The target is a response regulator from Flavobacteriaceae.

Target sequence: MKTLEKTCIVDDDPILVYGMKLMMKQVEFCEEILVFNNGQEAIDGLLDMLNRGEALPSVIFLDLNMPVMDGWDFLESFVKIPNNNTERVTIYVVSSSINPADEQRAREYEVVGNYFVKPITELDLTGILQSA

Starting binder sequence: QFTKEELKEGIEELKEILKKIIENYGGKNVDFEKLLKQLQQLFEIMEKVFSPEQRRELKKELREFENEYEEELEKDEDLKELKELLKLFIKAD

Predicted complex (target, then binder):
């Protein structure tokens, strides 16, 4: 499997983030993991990377339900970034919601590659690597 | 594939998560049952990901953590359940 260069996790749940990092290490998912605990922190961090001339992570795992700025607010801000900076980025929504309306809404964003109900699995991660 | 340093950092991060669970207990109990289920799922991941030697080091550190917080873990029924989950993980082969 091909290891990604950078991945980002946007989630405020420390237990989930810890487990995801363990699984990502086990399958050699990526070389670097960035973690943001809310949507505002994430969008600010990504814009700061762009201002420094750095490439954005090719994969972002996004929780919908977060304090300060939720995942929907993050998506709305992200799509405002000029396409030439984001065309290689895929967002995977990771949510506890099983509501079909949430999945349908997420899939309306072109940048969203898939919707996963928590917990995300090792098979989900290897599937993403094969599609990248 | 974890280095010794990566394992040590991971163990310290886990201990900080557990410490915050214990410290935040009593303020607002949102859903302790869900929290325990999440921890159980995490322990299952760790059993799969870590080598036998790495699991022994992790379990040694968690035993020391349990001893350090023994009184806090015994003061409430929810925290006693956390203690039981830790004991099961520490004792697993």
């Amino acid at each position: 499997m091909k290891t990604l260069e950078k991945t980002c996790i946007v989630d405020d749940d420390p237990i989930l983030v810890y487990g995801m990092k363990l699984m990502m290490k086990q399958v050699e998912f990526c070389e670097e993991i960035l973690v943001f605990n809310n949507g505002q922190e994430a969008i600010d961090g990504l814009l700061d990377m762009l201002n420094r001339g750095e490439a954005l992570p090719s994969v972002i795992f996004l929780d919908l339900n977060m304090p300060v700025m939720d995942g929907w607010d993050f998506l709305e801000s992200f799509v405002k970034i000029p396409n030439n900076n984001t065309e290689r980025v895929t967002i995977y929504v990771v949510s506890s919601s099983i509501n079909p309306a949430d999945e349908q809404r997420a899939r309306e964003y072109e940048v969203v590659g898939n919707y996963f109900v928590k917990p995300i699995t090792e098979l989900d991660l290897t599937g993403i690597l094969q599609s990248a | 594939q974890f280095t010794k340093e990566e394992l040590k950092e991971g163990i310290e991060e886990l201990k900080e998560i557990l410490k915050k669970i214990i410290e935040n207990y009593g303020g607002k109990n949102v859903d302790f049952e869900k929290l325990l289920k999440q921890l159980q799922q995490l322990f299952e991941i760790m059993e799969k990901v870590f080598s036998p030697e790495q699991r022994r080091e992790l379990k040694k550190e968690l035993r020391e953590f349990e001893n350090e917080y023994e009184e806090e873990l015994e003061k409430d029924e929810d925290l006693k359940e956390l203690k039981e989950l830790l004991k099961l993980f520490i004792k697993a082969d």

All structures here were computed, and each reported effect rests on a model's assessment of the interface rather than on a measurement.

## Mutant 1

In terms of predicted binding, Glu13→Arg/Leu14→Asp/Ile17→Arg was a large step backward from the starting design. In the binder's first helix, Glu13 had formed a salt bridge with target Lys21, all three residues had lain against target Tyr18, and Ile17 had also met target Pro14. The mutant could not be placed reliably on the target. Charging a hydrophobic patch and facing a lysine with arginine may both have hurt. The starting design remained the current lead.

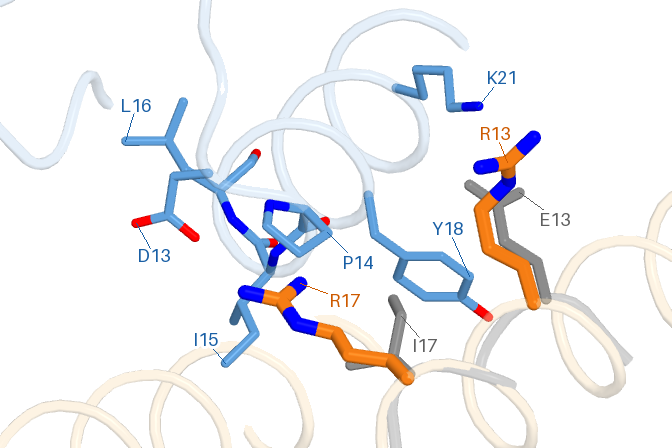
Glu13→Arg and Ile17→Arg laid onto the earlier pose near target Pro14, Tyr18 and Lys21, with old side chains gray, new ones orange and target residues blue. These views use one predicted model apiece and draw its polar contacts as dashes; only those that persist from model to model count as bonds in the text.

## Mutant 2

The sequence containing Glu81→Ser was predicted to bind about as tightly as the current lead. Neither side chain at this position in the fourth helix made steady contact with the target, which probably explains the indifference. The mutation was not kept.

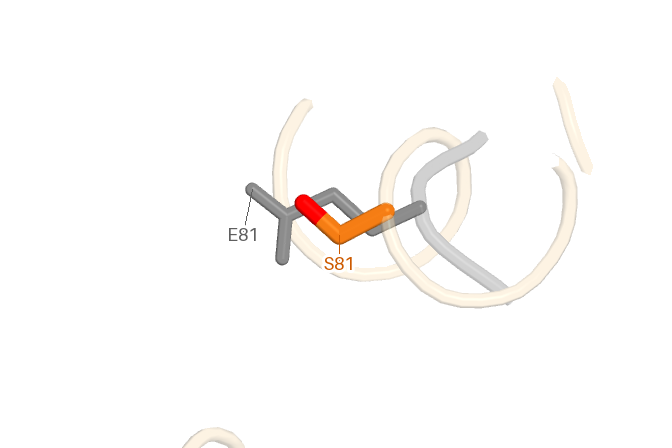
Glu81→Ser, with no target residue close enough to draw.

## Mutant 3

Modeling Gly10→Ser suggested that it enhanced binding. Gly10, in the first helix, already made a backbone hydrogen bond to target Tyr18. Serine preserved it and added hydrogen bonding through its side chain, while binder Val49 gained contact with target Leu22. A small hydroxyl group seemed to suit this spot, securing the tyrosine without crowding it. This mutant became the current lead.

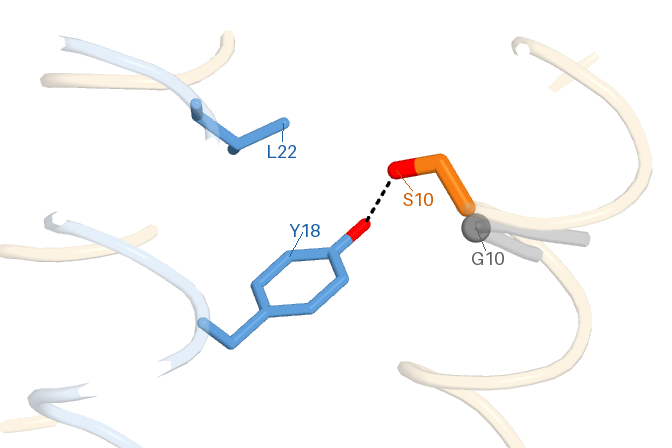
Gly10→Ser beside target Tyr18 and Leu22.

## Mutant 4

For predicted binding, Gln1→Trp/Glu13→Phe/Ile17→Leu was a step down from the current lead. Position 1 only grazed the target with either side chain. Phe13 still lay against target Tyr18 but could not form the salt bridge with target Lys21. Leu17 met target Ile15 instead of Pro14 and Tyr18, and binder Leu14 and Leu35 lost their contacts. The added hydrophobic surface apparently did not make up for these losses, and the mutant was dropped.

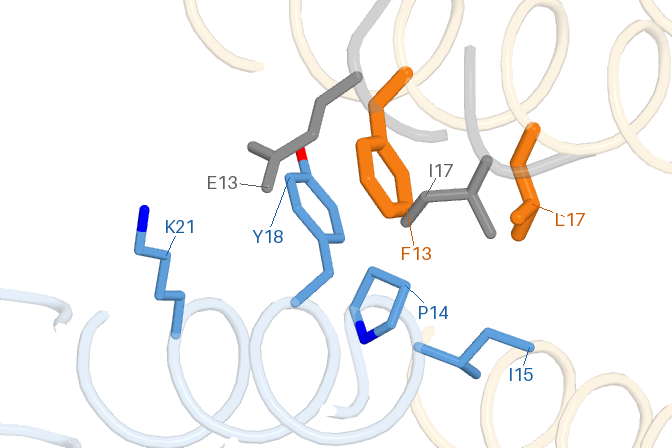
Glu13→Phe and Ile17→Leu near target Pro14, Ile15, Tyr18 and Lys21.

## Mutant 5

The sequence carrying Phe2→His/Glu13→Leu/Leu39→Ala was expected to bind far more loosely. His2, in the N-terminal loop, kept phenylalanine's contacts with target Leu22 and Lys25 and added hydrogen bonds to target Gln26 and the Leu22 backbone. However, Leu13 gave up the salt bridge, and Ala39, in the second helix, no longer reached target Ile15. The binder shifted, and Ser10 lost its backbone hydrogen bond. New hydrogen bonds at the edge seemed poor compensation for a disturbed center, so the current lead stood.

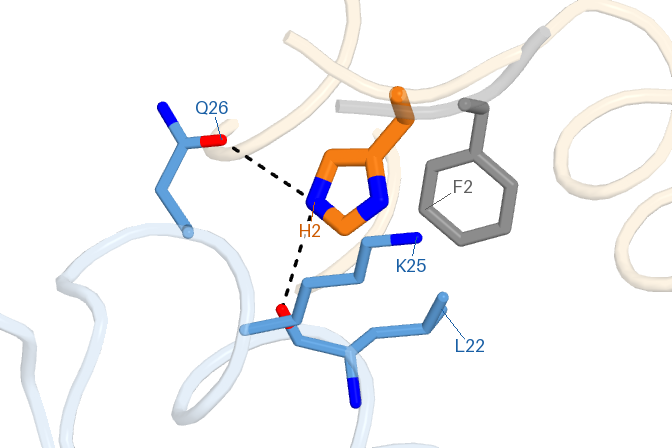
Phe2→His near target Leu22, Lys25 and Gln26, with the old binder laid onto the new pose.

## Mutant 6

When Glu6→Val/Leu14→Met/Lys48→Gln was modeled, it appeared to impair binding severely. Val6, in the first helix, lost the salt bridge that glutamate had made with target Lys25. Met14 kept leucine's contact with target Tyr18, while binder Met46 traded target Leu22 for Tyr18. Gln48 gave up only a faint touch on target Gln26. The missing charge pair was a plausible cause, though it was not tested alone. None of these mutations was kept.

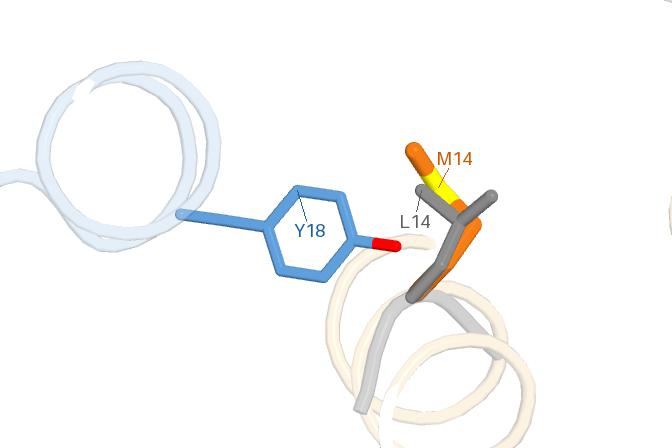
Leu14→Met against target Tyr18.

## Mutant 7

In terms of computed binding, Ile17→Trp was a major setback relative to the current lead. Isoleucine had fitted against target Pro14 and Tyr18. Tryptophan kept Pro14 but exchanged Tyr18 for target Ile15, which binder Leu35 no longer touched. Since this mutation came alone, the loss could be assigned to it: the large ring probably disrupted packing that suited a compact side chain. Ile17 stayed.

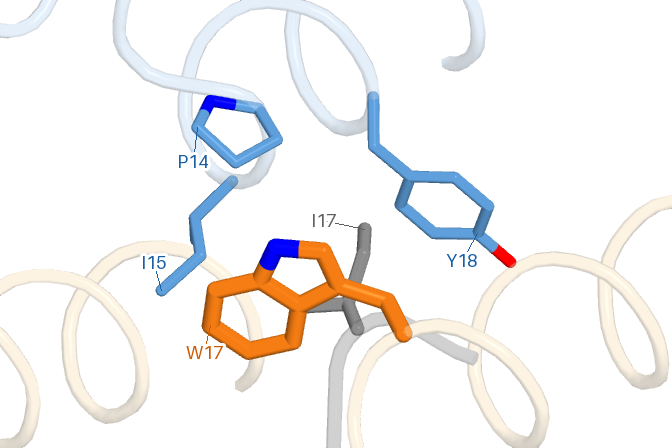
Ile17→Trp among target Pro14, Ile15 and Tyr18.

## Mutant 8

The sequence with Glu13→Tyr/Ile21→Leu/Leu39→Lys was predicted to bind much more weakly. Tyr13 rested against target Tyr18 and Lys21 but offered no negative charge. Leu21, like isoleucine, only brushed target Ile15. Lys39 lost contact with that same residue, as did binder Leu35, plausibly because a charged side chain suited the hydrophobic patch poorly. A new salt bridge from binder Lys34 to target Asp13 did not rescue the mutant, which was discarded.

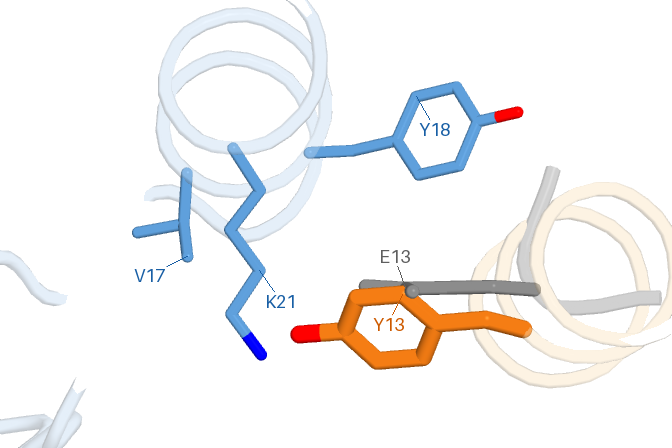
Glu13→Tyr beside target Tyr18 and Lys21.

## Mutant 9

In the model, Phe2→Val/Ile17→Thr/Lys48→Arg appeared to weaken binding greatly. Val2 lost phenylalanine's contacts with target Leu22 and Lys25, and binder Glu6 lost its salt bridge with that lysine. The smaller, more polar Thr17 kept target Pro14 but not Tyr18. Arg48 paired with target Glu122, yet this apparently could not offset the reduced hydrophobic cover. The current lead was unchanged.

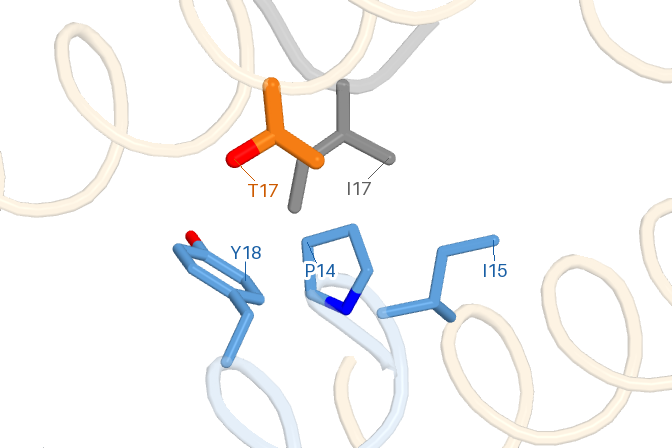
Ile17→Thr near target Pro14, Ile15 and Tyr18.

## Mutant 10

As for predicted binding, Ser10→Asp/Leu35→Ile/Leu42→Phe fell far behind the current lead. Ser10 had hydrogen-bonded to target Tyr18. In the second helix, Leu35 had covered target Ile15, and Leu42 had spanned Ile15 and Tyr18. No dependable binding arrangement emerged for the mutant, so its contacts could not be read. A buried charge at position 10 or crowding at 42 might have been responsible. It was not carried forward.

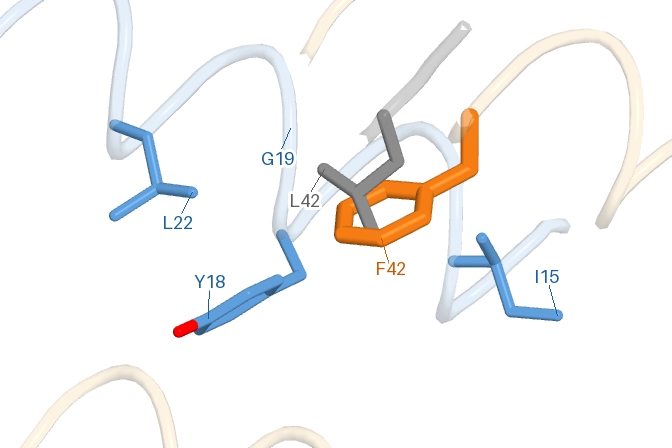
Leu42→Phe with target Ile15, Tyr18, Gly19 and Leu22.

## Mutant 11

The sequence containing Ser10→Val/Leu35→Trp/Val49→Thr was computed to bind much less tightly. Val10 kept the backbone hydrogen bond and pressed against target Tyr18 and Leu22, but lacked serine's hydroxyl. Trp35 still met target Ile15. At the end of the second helix, Thr49 lost target Leu22 and only skimmed Gln26, and binder Phe50 also left Leu22. The missing hydroxyl, added bulk and looser helix end could each have contributed. The mutant was set aside.

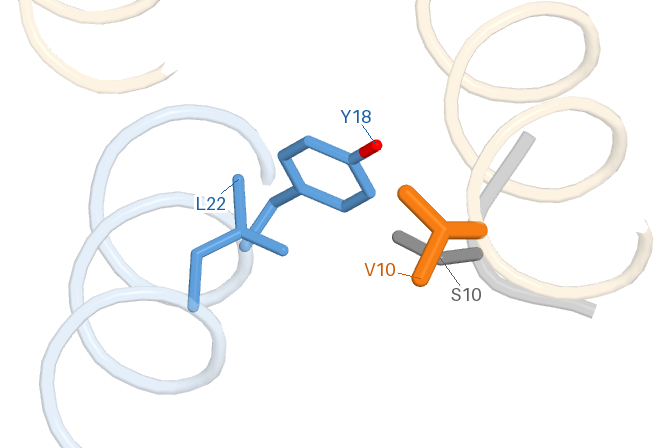
Ser10→Val beside target Tyr18 and Leu22.

## Mutant 12

Modeled alone, Gln38→Ser appeared to leave binding essentially unaffected. Like glutamine, serine at this second-helix position hydrogen-bonded to target Asp13 and touched target Ile15. Some packing was gained elsewhere, while binder Val49 lost target Leu22. Either a long or a short polar side chain seemed adequate, and the current lead was retained.

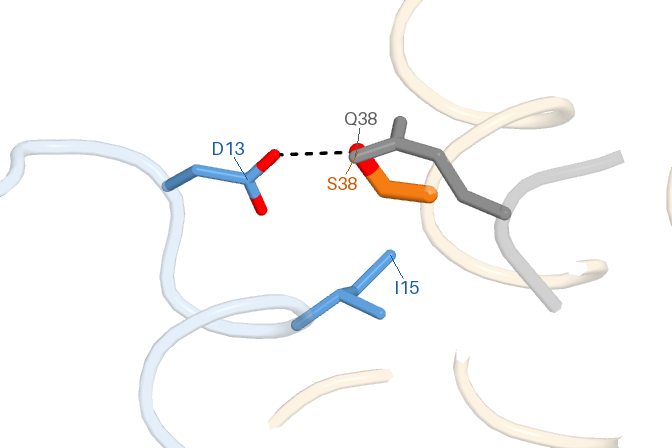
Gln38→Ser next to target Asp13 and Ile15.

## Mutant 13

In terms of predicted binding, Lys34→Arg/Gln38→Ser/Gln41→Asn was an improvement over the current lead. All three positions lay in the second helix. Lys34 had lacked a steady partner, whereas Arg34 formed a salt bridge with target Asp12. Ser38 kept the hydrogen bond to target Asp13, and Asn41 settled against target Pro119, which glutamine had only brushed.

Because Gln38→Ser had been neutral alone, the gain probably involved Arg34, Asn41 or the combination. Arginine's broad, positively charged tip was a good chemical match for the acidic loop, but its contribution was not isolated. This mutant became the current lead.

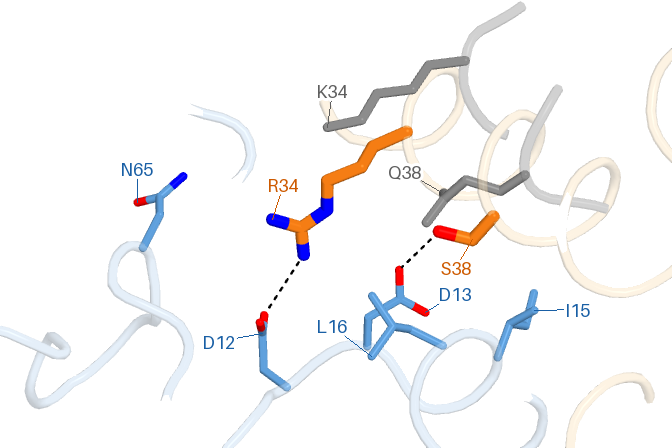
Lys34→Arg and Gln38→Ser near target Asp12, Asp13 and Ile15.

## Mutant 14

The sequence bearing Gln1→Ser/Lys48→Ser/Glu72→Asp was expected to bind about as tightly as the current lead. Ser1, like glutamine, only grazed target Lys25 and Gln26. Ser48 gained faint contact with target Gln26 and Glu122, and position 72, in the third helix, stayed clear of the target. These peripheral mutations were not adopted.

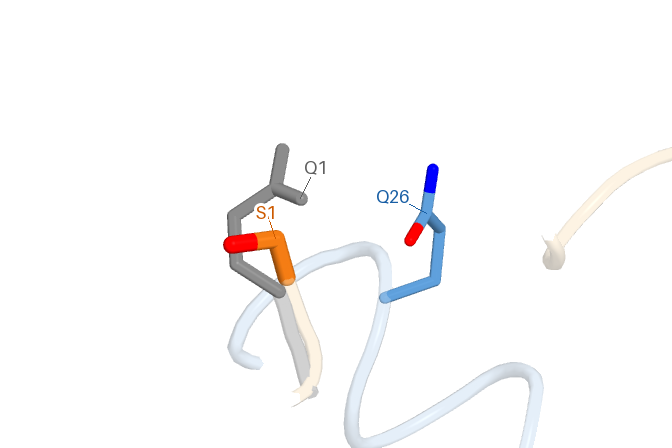
Gln1→Ser near target Gln26.

## Mutant 15

Modeling Gln1→Ser/Lys20→Asn/Asn29→Pro suggested little effect on binding. Ser1 just reached target Lys25, while positions 20, in the first helix, and 29, in a loop, had no steady partner before or after. The loop seemed to tolerate even proline. The current lead stayed.

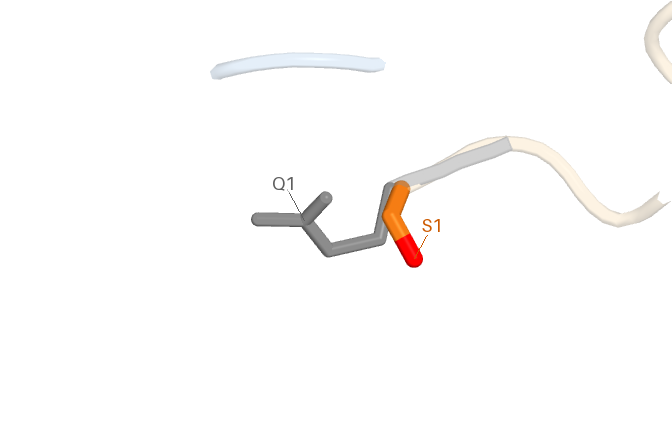
Gln1→Ser, with no target residue near enough to show.

## Mutant 16

For computed binding, Glu44→Lys/Arg63→Lys/Glu64→Lys was neither a gain nor a loss relative to the current lead. These positions in the second and third helices made no steady target contact in either form, which likely explains why even charge reversals were tolerated. They were not kept.

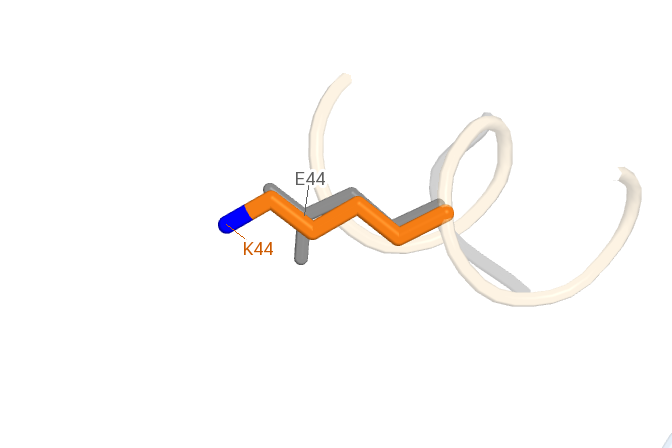
Glu44→Lys, with no target residue within drawing range.

## Mutant 17

The sequence containing only Glu64→Lys was predicted to bind with about the same tightness. Neither glutamate nor lysine engaged the target from this third-helix position, in agreement with the previous mutant. The current lead again stood.

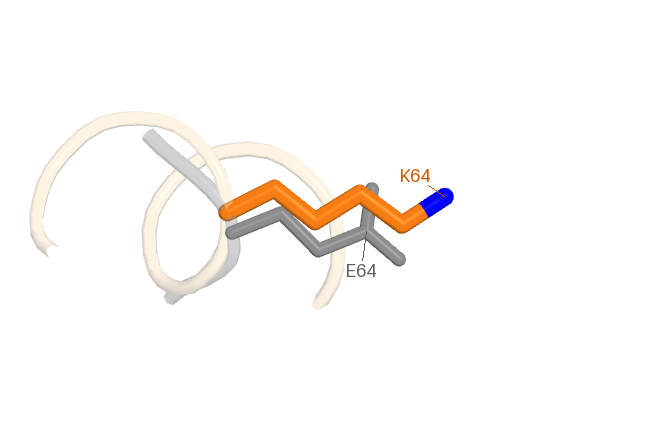
Glu64→Lys, with no target residue close by.

## What the target wants

The best design overall was mutant 13, carrying Gly10→Ser/Lys34→Arg/Gln38→Ser/Gln41→Asn. It had a confidently modeled interface and better predicted binding than the starting design.

Final binder sequence: QFTKEELKESIEELKEILKKIIENYGGKNVDFERLLKSLQNLFEIMEKVFSPEQRRELKKELREFENEYEEELEKDEDLKELKELLKLFIKAD

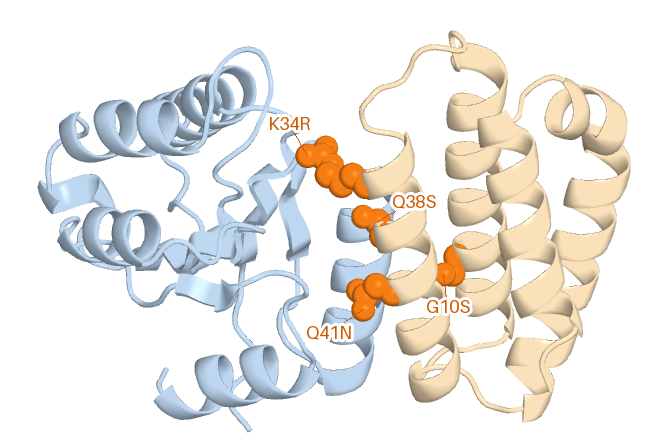
The final complex, with the target pale blue, the binder pale orange and side chains that differ from the start as orange spheres.

The predictions favored a hydrophobic center built from the binder's first two helices. Leu14, Ile17 and Leu42 covered target Tyr18, while Ile21, Leu35, Leu39 and Leu42 surrounded target Ile15. Phe2, Ile45, Met46 and Phe50 covered target Leu22. The clearest individual preferences were serine over glycine at position 10, hydrogen-bonding to target Tyr18, and isoleucine over tryptophan at 17.

Around this center, the predictions favored complementary charges: binder Glu6 and Glu13 opposite target Lys25 and Lys21, and binder Arg34 opposite target Asp12. Position 38 accepted either glutamine or serine as a partner for target Asp13, and Asn41 lay against target Pro119.

They argued against placing charge or extra bulk in the center, shrinking its hydrophobic residues, or removing either glutamate, although most of that evidence came from combined mutations. Changes away from the interface offered no predicted benefit.